Designing a minibinder against a bacterial SnoaL-like domain-containing protein

Target sequence: MTDISLQTLLDERDITRGLSRFARVLDTKSWDQLGEVFAADLRFDYGTGVEQHGMAELRDNMTRFLDKCGGTQHLIGSILVDVDGDRATSRAYVQARHQRTGDHAGPVFDSNGEYIDQWERRAEGWRIVRRDARWASQTGDPAIIGAGNSELG

Starting binder sequence: GDEDEERRRRSQRNFLVYVLDFLLKKLVEKYYPELKKPMEEFIKELKENDDPSETLETLLDKAVDFLQSQGAKISKEELKELYKKFARDFQII

The two are predicted to dock like this:
């Protein structure tokens, strides 16, 4: 009989809580807490086909898009976790709602998709070392988060 | 499985078209305003005929071919560099 180890169950719990903590970090704009979820050496692609690397680039994205918009809510669900020793993978749906600063009843920008994450057990606990976002739908005006406004030249 | 991966590829491809739509609108408005209507039809066709096998590379090829067919003087390398800079606006969180 193959036992599911207590450690595997605890690892799945810790990773699931890590995804919830990620959402809370973003929605409270607690950028100094990103390292509680992400490895400093992570690689990531938030759906554009352009890979970025490291905590500095991740924090730049967060401040660029989320510091200037108003309230957000990132709901994480439909979570699947596969633990393999000191590595793991997870897949989770995300619904991310964004509103303009000071406009809690006004229009929104919503993006729905999936995070596909690779995790490693580090000395400080489980950390995401690779994130790929796959966006399935967008509703509303991306200018709410400042997206799409850059000058070409 | 295979269906799940095709769904992921389709979502990725469609998001790339979403980003490309914004880039091409700004490019056309700034440098080739006469191409506004042809560009809108080009994008409409991309949105209506989603192909999960299309990648960023093939979509940029199609965009360059479209722009050059309409008389725009832009190389694939130039459009690719513009995309990389512009895509930083769409690292949606």
């Amino acid at each position: 009989m193959t036992d599911i180890s207590l450690q595997t169950l605890l690892d799945e719990r810790d990773i699931t809580r890590g995804l919830s903590r990620f959402a809370r970090v973003l929605d409270t704009k607690s950028w100094d807490q990103l390292g509680e979820v992400f490895a400093a050496d992570l690689r990531f692609d938030y759906g554009t086909g352009v890979e970025q690397h490291g905590m500095a680039e991740l924090r730049d994205n967060m401040t660029r898009f989320l510091d200037k918009c108003g309230g957000t809510q990132h709901l994480i669900g439909s979570i699947l976790v596969d633990v393999d020793g000191d590595r793991a993978t997870s897949r989770a749906y995300v619904q991310a709602r964004h509103q303009r600063t000071g406009d809690h009843a006004g229009p929104v920008f919503d993006s729905n998709g999936e995070y596909i994450d690779q995790w490693e057990r580090r000395a400080e606990g489980w950390r995401i070392v690779r994130r790929d976002a796959r966006w399935a739908s967008q509703t509303g005006d991306p200018a709410i988060i400042g997206a799409g406004n850059s000058e070409l030249g | 499985g295979d269906e799940d991966e095709e769904r992921r590829r389709r979502s990725q491809r469609n998001f790339l078209v979403y980003v490309l739509d914004f880039l091409l609108k700004k490019l056309v408005e700034k440098y080739y305003p006469e191409l506004k209507k042809p560009m809108e039809e080009f994008i409409k066709e991309l949105k209506e005929n989603d192909d999960p096998s299309e990648t960023l590379e093939t979509l940029l090829d199609k965009a360059v071919d479209f722009l050059q067919s309409q008389g725009a003087k832009i190389s694939k390398e130039e459009l690719k560099e513009l995309y990389k800079k512009f895509a930083r606006d769409f690292q949606i969180i």

Nothing here was measured: the structures and all effects on binding are a model's predictions.

Q: The binder's Phe15 rests on target Gly47, Thr48, Trp135 and Gln138, and its Phe86 and Phe90 both touch target Gly148. What does Phe15Tyr + Phe86Val + Phe90Tyr do?

A: Predicted affinity is essentially unchanged, and the parent sequence stays. Tyr15 loses Gln138, Tyr90 keeps its partners, and Val86 only grazes the target. Both added hydroxyls seem tolerated, though opposing effects could cancel.

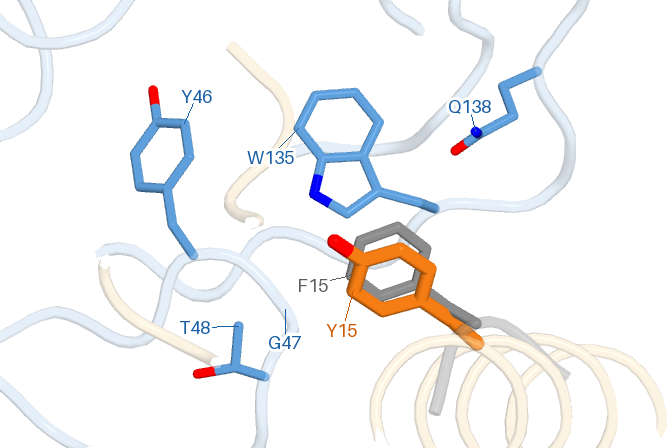
Phe15Tyr near target Gly47, Thr48, Trp135 and Gln138, with the old side chain gray, the new one orange and target residues blue. The close-ups each come from a single predicted structure, whose polar contacts are dashed; only those that persist from model to model count as bonds in the text.

Q: Binder Tyr83 hydrogen-bonds to the backbone of target Thr48, and Lys84 brushes target Val50. The terminal Ile93 sits among target Leu26, Tyr46, Asn61, Met62 and Leu66. How does Tyr83Asn + Lys84Met + Ile93Asn fare?

A: It is a far poorer predicted binder, with no reliable placement on the target. Putting polar asparagine in a largely hydrophobic pocket is a plausible cause, but so is losing Tyr83.

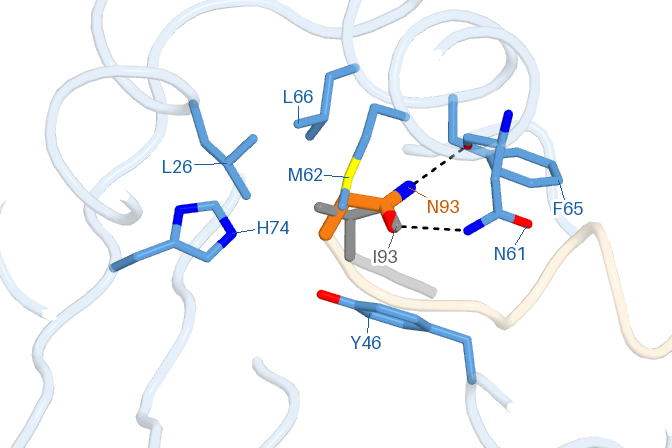
Ile93Asn with target Leu26, Tyr46, Met62 and Leu66.

Q: Binder Phe15, in the first helix, lies against target Gly47, Thr48, Trp135 and Gln138. What about Phe15Gln alone?

A: Predicted affinity falls. Gln15 retains only Gly47 and Trp135, suggesting that a flexible, polar side chain covers this surface less well than a flat ring.

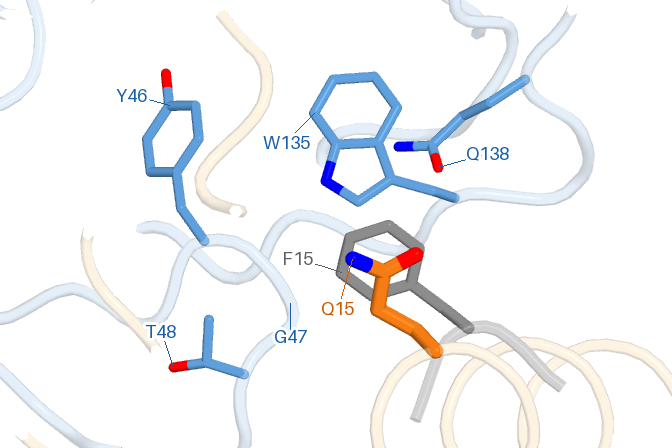
Phe15Gln beside target Gly47, Thr48 and Trp135.

Q: Binder Arg8 sits near the like-charged target Arg91, while Gln12 touches target Arg134 and hydrogen-bonds to the Gly47 backbone. What follows from Arg8Ile + Gln12Arg?

A: The predicted effect is positive, and this mutant becomes the parent sequence. Ile8 packs against target Ile116 and Arg134, and binder Arg7 gains a salt bridge to target Glu114. Arg12 gives up the hydrogen bond and lies against Arg134 despite their shared charge. Trading repulsion for hydrophobic contact at position 8 may explain the gain, but neither substitution is tested alone.

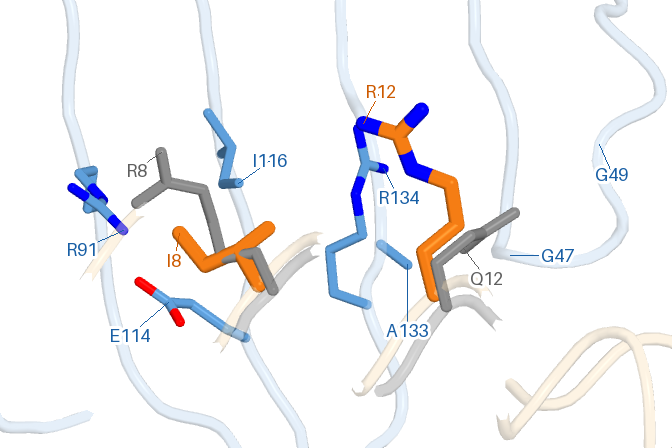
Arg8Ile + Gln12Arg near target Arg91, Glu114, Ile116 and Arg134.

Q: Binder Lys84 hardly reaches target Val50, and Ile92, in the terminal loop, contacts target Phe109 and Trp135. What is the effect of Lys84Ser + Ile92Phe?

A: The pair is predicted to destabilize the complex. Phe92 additionally reaches target Gln138 and Ala147, while binder Phe15 and Tyr18 stop packing against Gln138. The ring may displace its neighbours, although Ser84 could also be responsible.

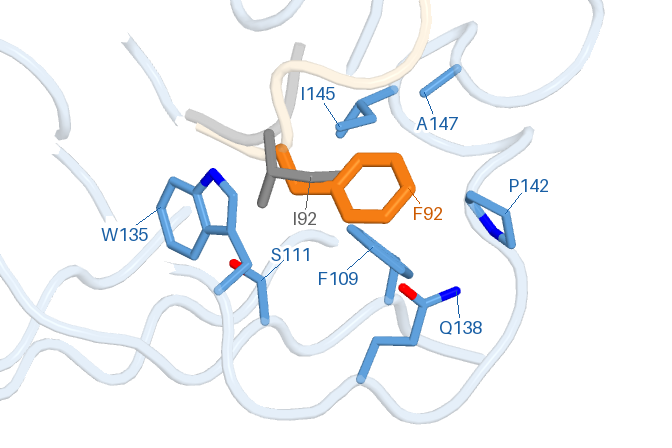
Ile92Phe with target Phe109, Trp135, Gln138 and Ala147.

Q: Binder Asp4 forms a salt bridge with target Arg91, Arg12 leans on target Arg134, and Gln91 hydrogen-bonds to target Gln52 beside Asn61 and Phe65. How does Asp4Trp + Arg12Trp + Gln91Tyr compare?

A: Predicted affinity falls sharply, and the binder finds no dependable position. The bulky rings may crowd sites suited to charged or polar groups, but no single substitution can be blamed.

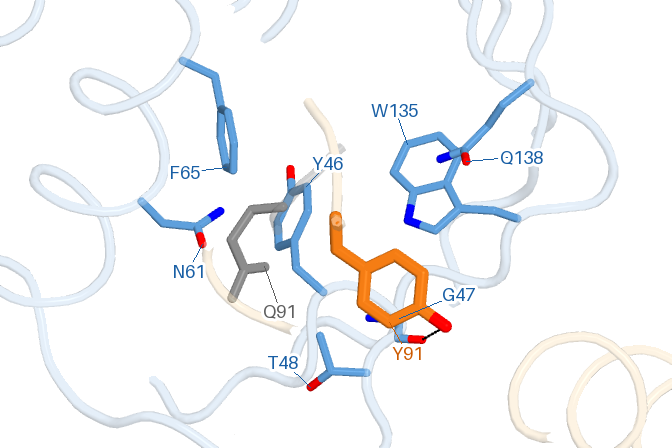
Gln91Tyr near target Tyr46, Asn61 and Phe65.

Q: Binder Ile93 contacts target Tyr46, Asn61, Met62 and Leu66, and its backbone hydrogen-bonds to target His74 and His98. What happens with Ile93Phe?

A: This mutant is a better predicted binder and takes over as the parent sequence. Phe93 preserves those interactions and also reaches target Phe65. The larger aromatic side chain probably fills the pocket more completely.

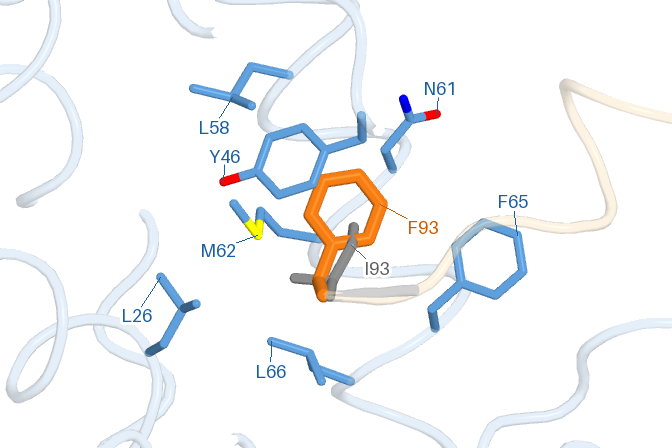
Ile93Phe among target Tyr46, Met62, Phe65 and Leu66.

Q: Binder Tyr18 lies on target Gln138, and Tyr31 skims target Leu152. Where does Tyr18Phe + Tyr31Trp lead?

A: The predicted effect is negative. Trp31 settles on target Leu152 and Gly153, but binder Leu27 loses Leu152, and Phe18 scarcely meets Gln138. The missing hydroxyl may matter beside that polar residue, or the tryptophan may disturb nearby packing.

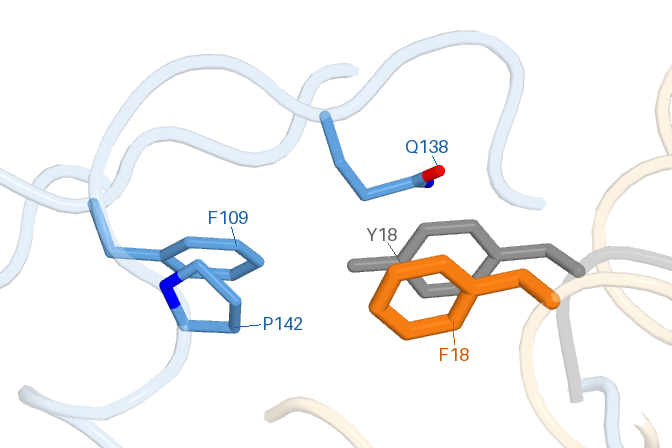
Tyr18Phe near target Phe109, Gln138 and Pro142.

Q: Binder Ile92 now touches target Phe109, Ser111, Trp135 and Ile145. What does Ile92Tyr do?

A: Predicted affinity holds about level, so the substitution is not kept here. Tyr92 hydrogen-bonds to target Gln138 and reaches Ala147, but leaves Ile145, and binder Phe15 loses Gln138. These gains and losses may balance.

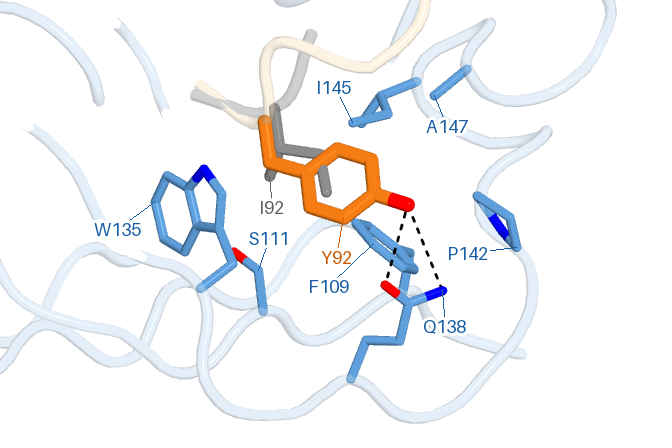
Ile92Tyr with target Phe109, Trp135, Gln138 and Ile145.

Q: Binder Phe15 covers target Gly47, Trp135 and Gln138, and Ala87 sits against target Thr48. What comes of Phe15Gly + Ala87Trp?

A: The mutant is predicted to destabilize the complex greatly. Gly15 makes only a backbone hydrogen bond with Trp135. Trp87 spreads over target Thr48, Val50 and Gln52, while binder Tyr83 loses its packing there. Removing the Phe15 ring probably hurts, as it did with glutamine, and glycine tends to weaken helices; crowding by Trp87 may contribute.

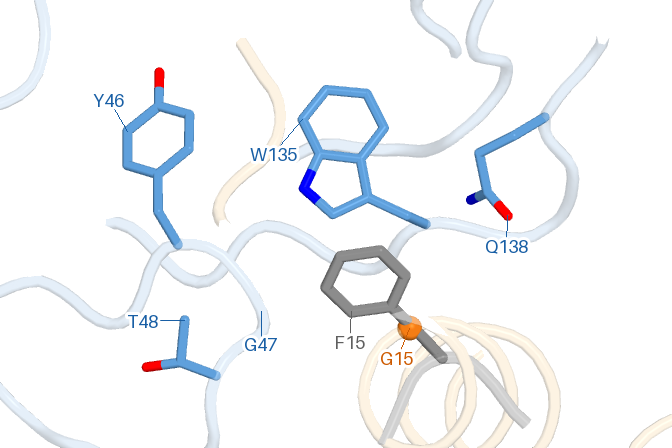
Phe15Gly beside target Gly47, Trp135 and Gln138.

Q: Binder Tyr18 touches target Gln138, Ile92 adjoins target Phe109 and Trp135, and Phe93 occupies the pocket by target Met62 and Phe65. How does Tyr18Phe + Ile92Pro + Phe93Val fare?

A: Predicted affinity drops steeply. Phe18 again draws away from Gln138, Pro92 loses target Phe109, Ser111 and Ile145, and Val93 loses Asn61 and the backbone hydrogen bond to His98. A smaller, stiffer tail likely fits poorly, though the three effects cannot be separated.

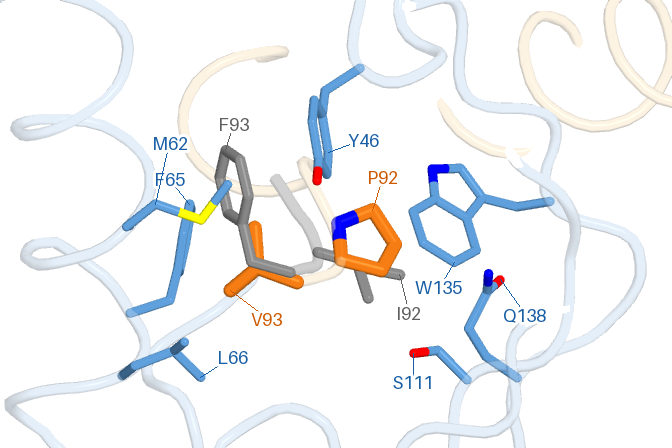
Phe93Val + Ile92Pro with target Tyr46, Met62, Phe65 and Trp135.

Q: Binder Leu16 contacts target Thr48, Phe86 contacts target Gly148, and Ile92 lies by target Phe109, Ser111, Trp135 and Ile145. What about Leu16Gln + Phe86Val + Ile92Tyr?

A: Predicted affinity rises, and all three enter the parent sequence. Gln16 stays on Thr48, Val86 touches target Ser150, and Tyr92 again hydrogen-bonds to Gln138. Binder Ser11 also gains a hydrogen bond to target Arg134. Since Ile92Tyr alone was neutral, the benefit presumably needs one or both of the other substitutions.

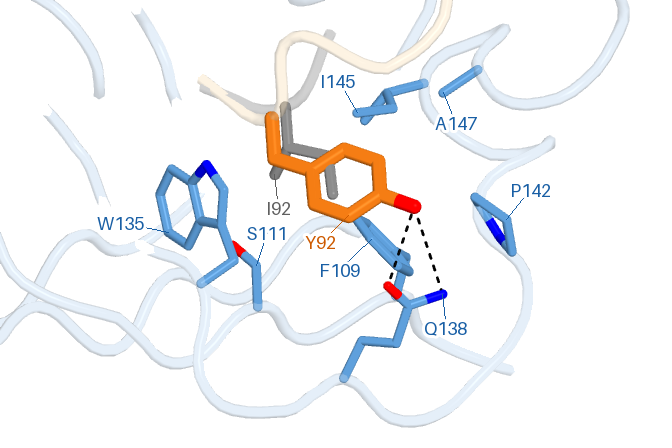
Ile92Tyr beside target Ser111, Trp135, Gln138 and Ala147.

Q: Binder Gln16 meets target Thr48, and Phe22 lies along target Gly148, Asn149 and Ser150. Phe93 sits in its pocket, which now includes target Leu58. What does Gln16Leu + Phe22Tyr + Phe93Ile do?

A: The predicted effect is strongly negative. Leu16 still touches Thr48, and Tyr22 adds hydrogen bonds to Asn149 and the Ser150 backbone. Ile93, however, loses target Leu58, Phe65 and the backbone bond to His74. An underfilled pocket fits the earlier preference for phenylalanine, though the other substitutions may share the cost.

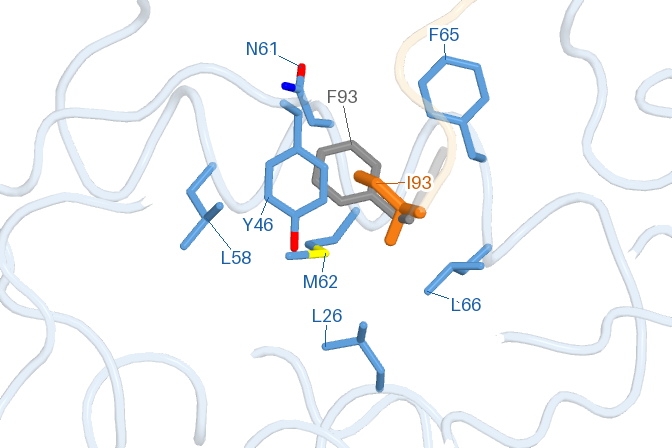
Phe93Ile among target Tyr46, Leu58, Met62 and Phe65.

Q: Binder Glu5 and Leu82 make only glancing contact with target Arg91 and Leu152, respectively. Tyr92 lies against target Phe109 and Trp135 and hydrogen-bonds to Gln138. What follows from Glu5Val + Leu82Met + Tyr92Trp?

A: There is little predicted change, and the parent sequence is retained. Val5 and Met82 have no lasting target contact. Trp92 keeps the hydrogen bond and adds target Pro142 and Ile145, but binder Lys26 loses its salt bridge to target Glu151. The site seems to accept a larger ring without clear benefit.

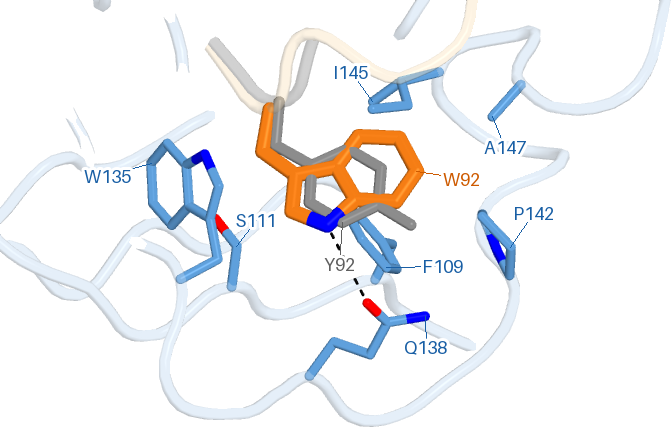
Tyr92Trp with target Trp135, Gln138, Pro142 and Ile145.

Q: Binder Val19, in the first helix, only just touches target Thr48. What is the effect of Val19Ala?

A: The result is a much poorer predicted binder. Ala19 makes no sustained contact, binder Phe15 loses Thr48, and the salt bridge from binder Lys26 to target Glu151 disappears. Val19's own contact hardly explains so large a loss; it may support the packing that positions this helix.

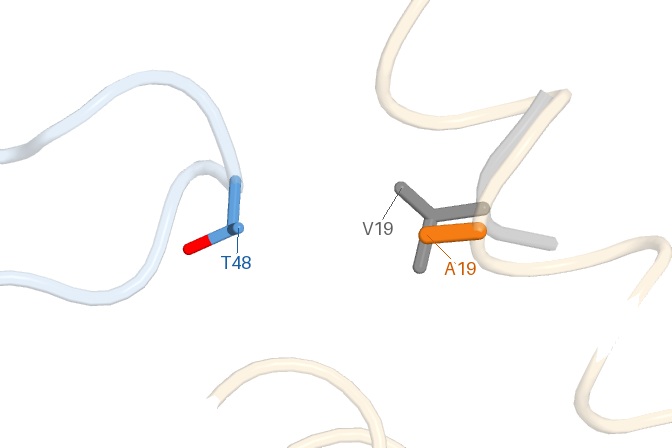
Val19Ala near target Thr48.

The best design carries Arg8Ile + Gln12Arg + Leu16Gln + Phe86Val + Ile92Tyr + Ile93Phe. It is a far better predicted binder than the starting sequence, with a confidently modelled interface.

Final binder sequence: GDEDEERIRRSRRNFQVYVLDFLLKKLVEKYYPELKKPMEEFIKELKENDDPSETLETLLDKAVDFLQSQGAKISKEELKELYKKVARDFQYF

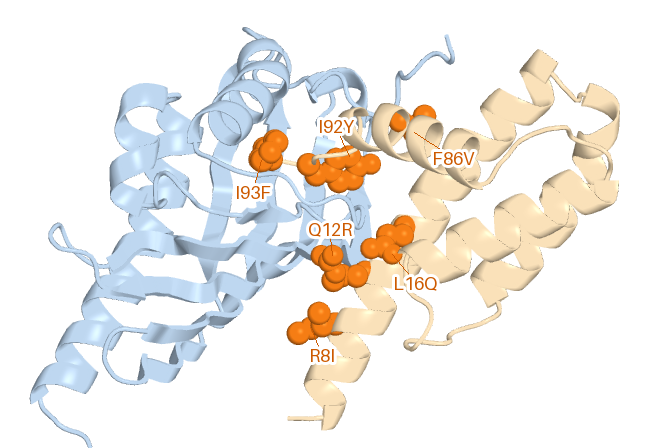
The final complex, with the target pale blue, the binder pale orange and side chains that differ from the start as orange spheres.

For this target, the predictions favor phenylalanine at binder position 93, filling the pocket of target Tyr46, Leu58, Met62, Phe65 and Leu66 while its backbone bonds to His74 and His98. They also favor a ring at binder position 15, against target Trp135, and valine over alanine at 19. Position 92 is more permissive, accepting isoleucine or a ring that can hydrogen-bond to target Gln138.

On evidence from combined substitutions, they favor a hydrophobic residue at binder position 8 beside target Ile116, together with Arg12, which forms a salt bridge to target Asp45 in the final model. Gln16 and Val86 likewise have support only in combination. Binder Asp4, Tyr18, Tyr83 and Gln91 are worth keeping for their polar contacts, and Ala87 for its small size.

The predictions argue against smaller or polar side chains at 93, removing the ring at 15, and trimming Val19. Added bulk needs caution too, since new contacts often come at the expense of a neighbour's.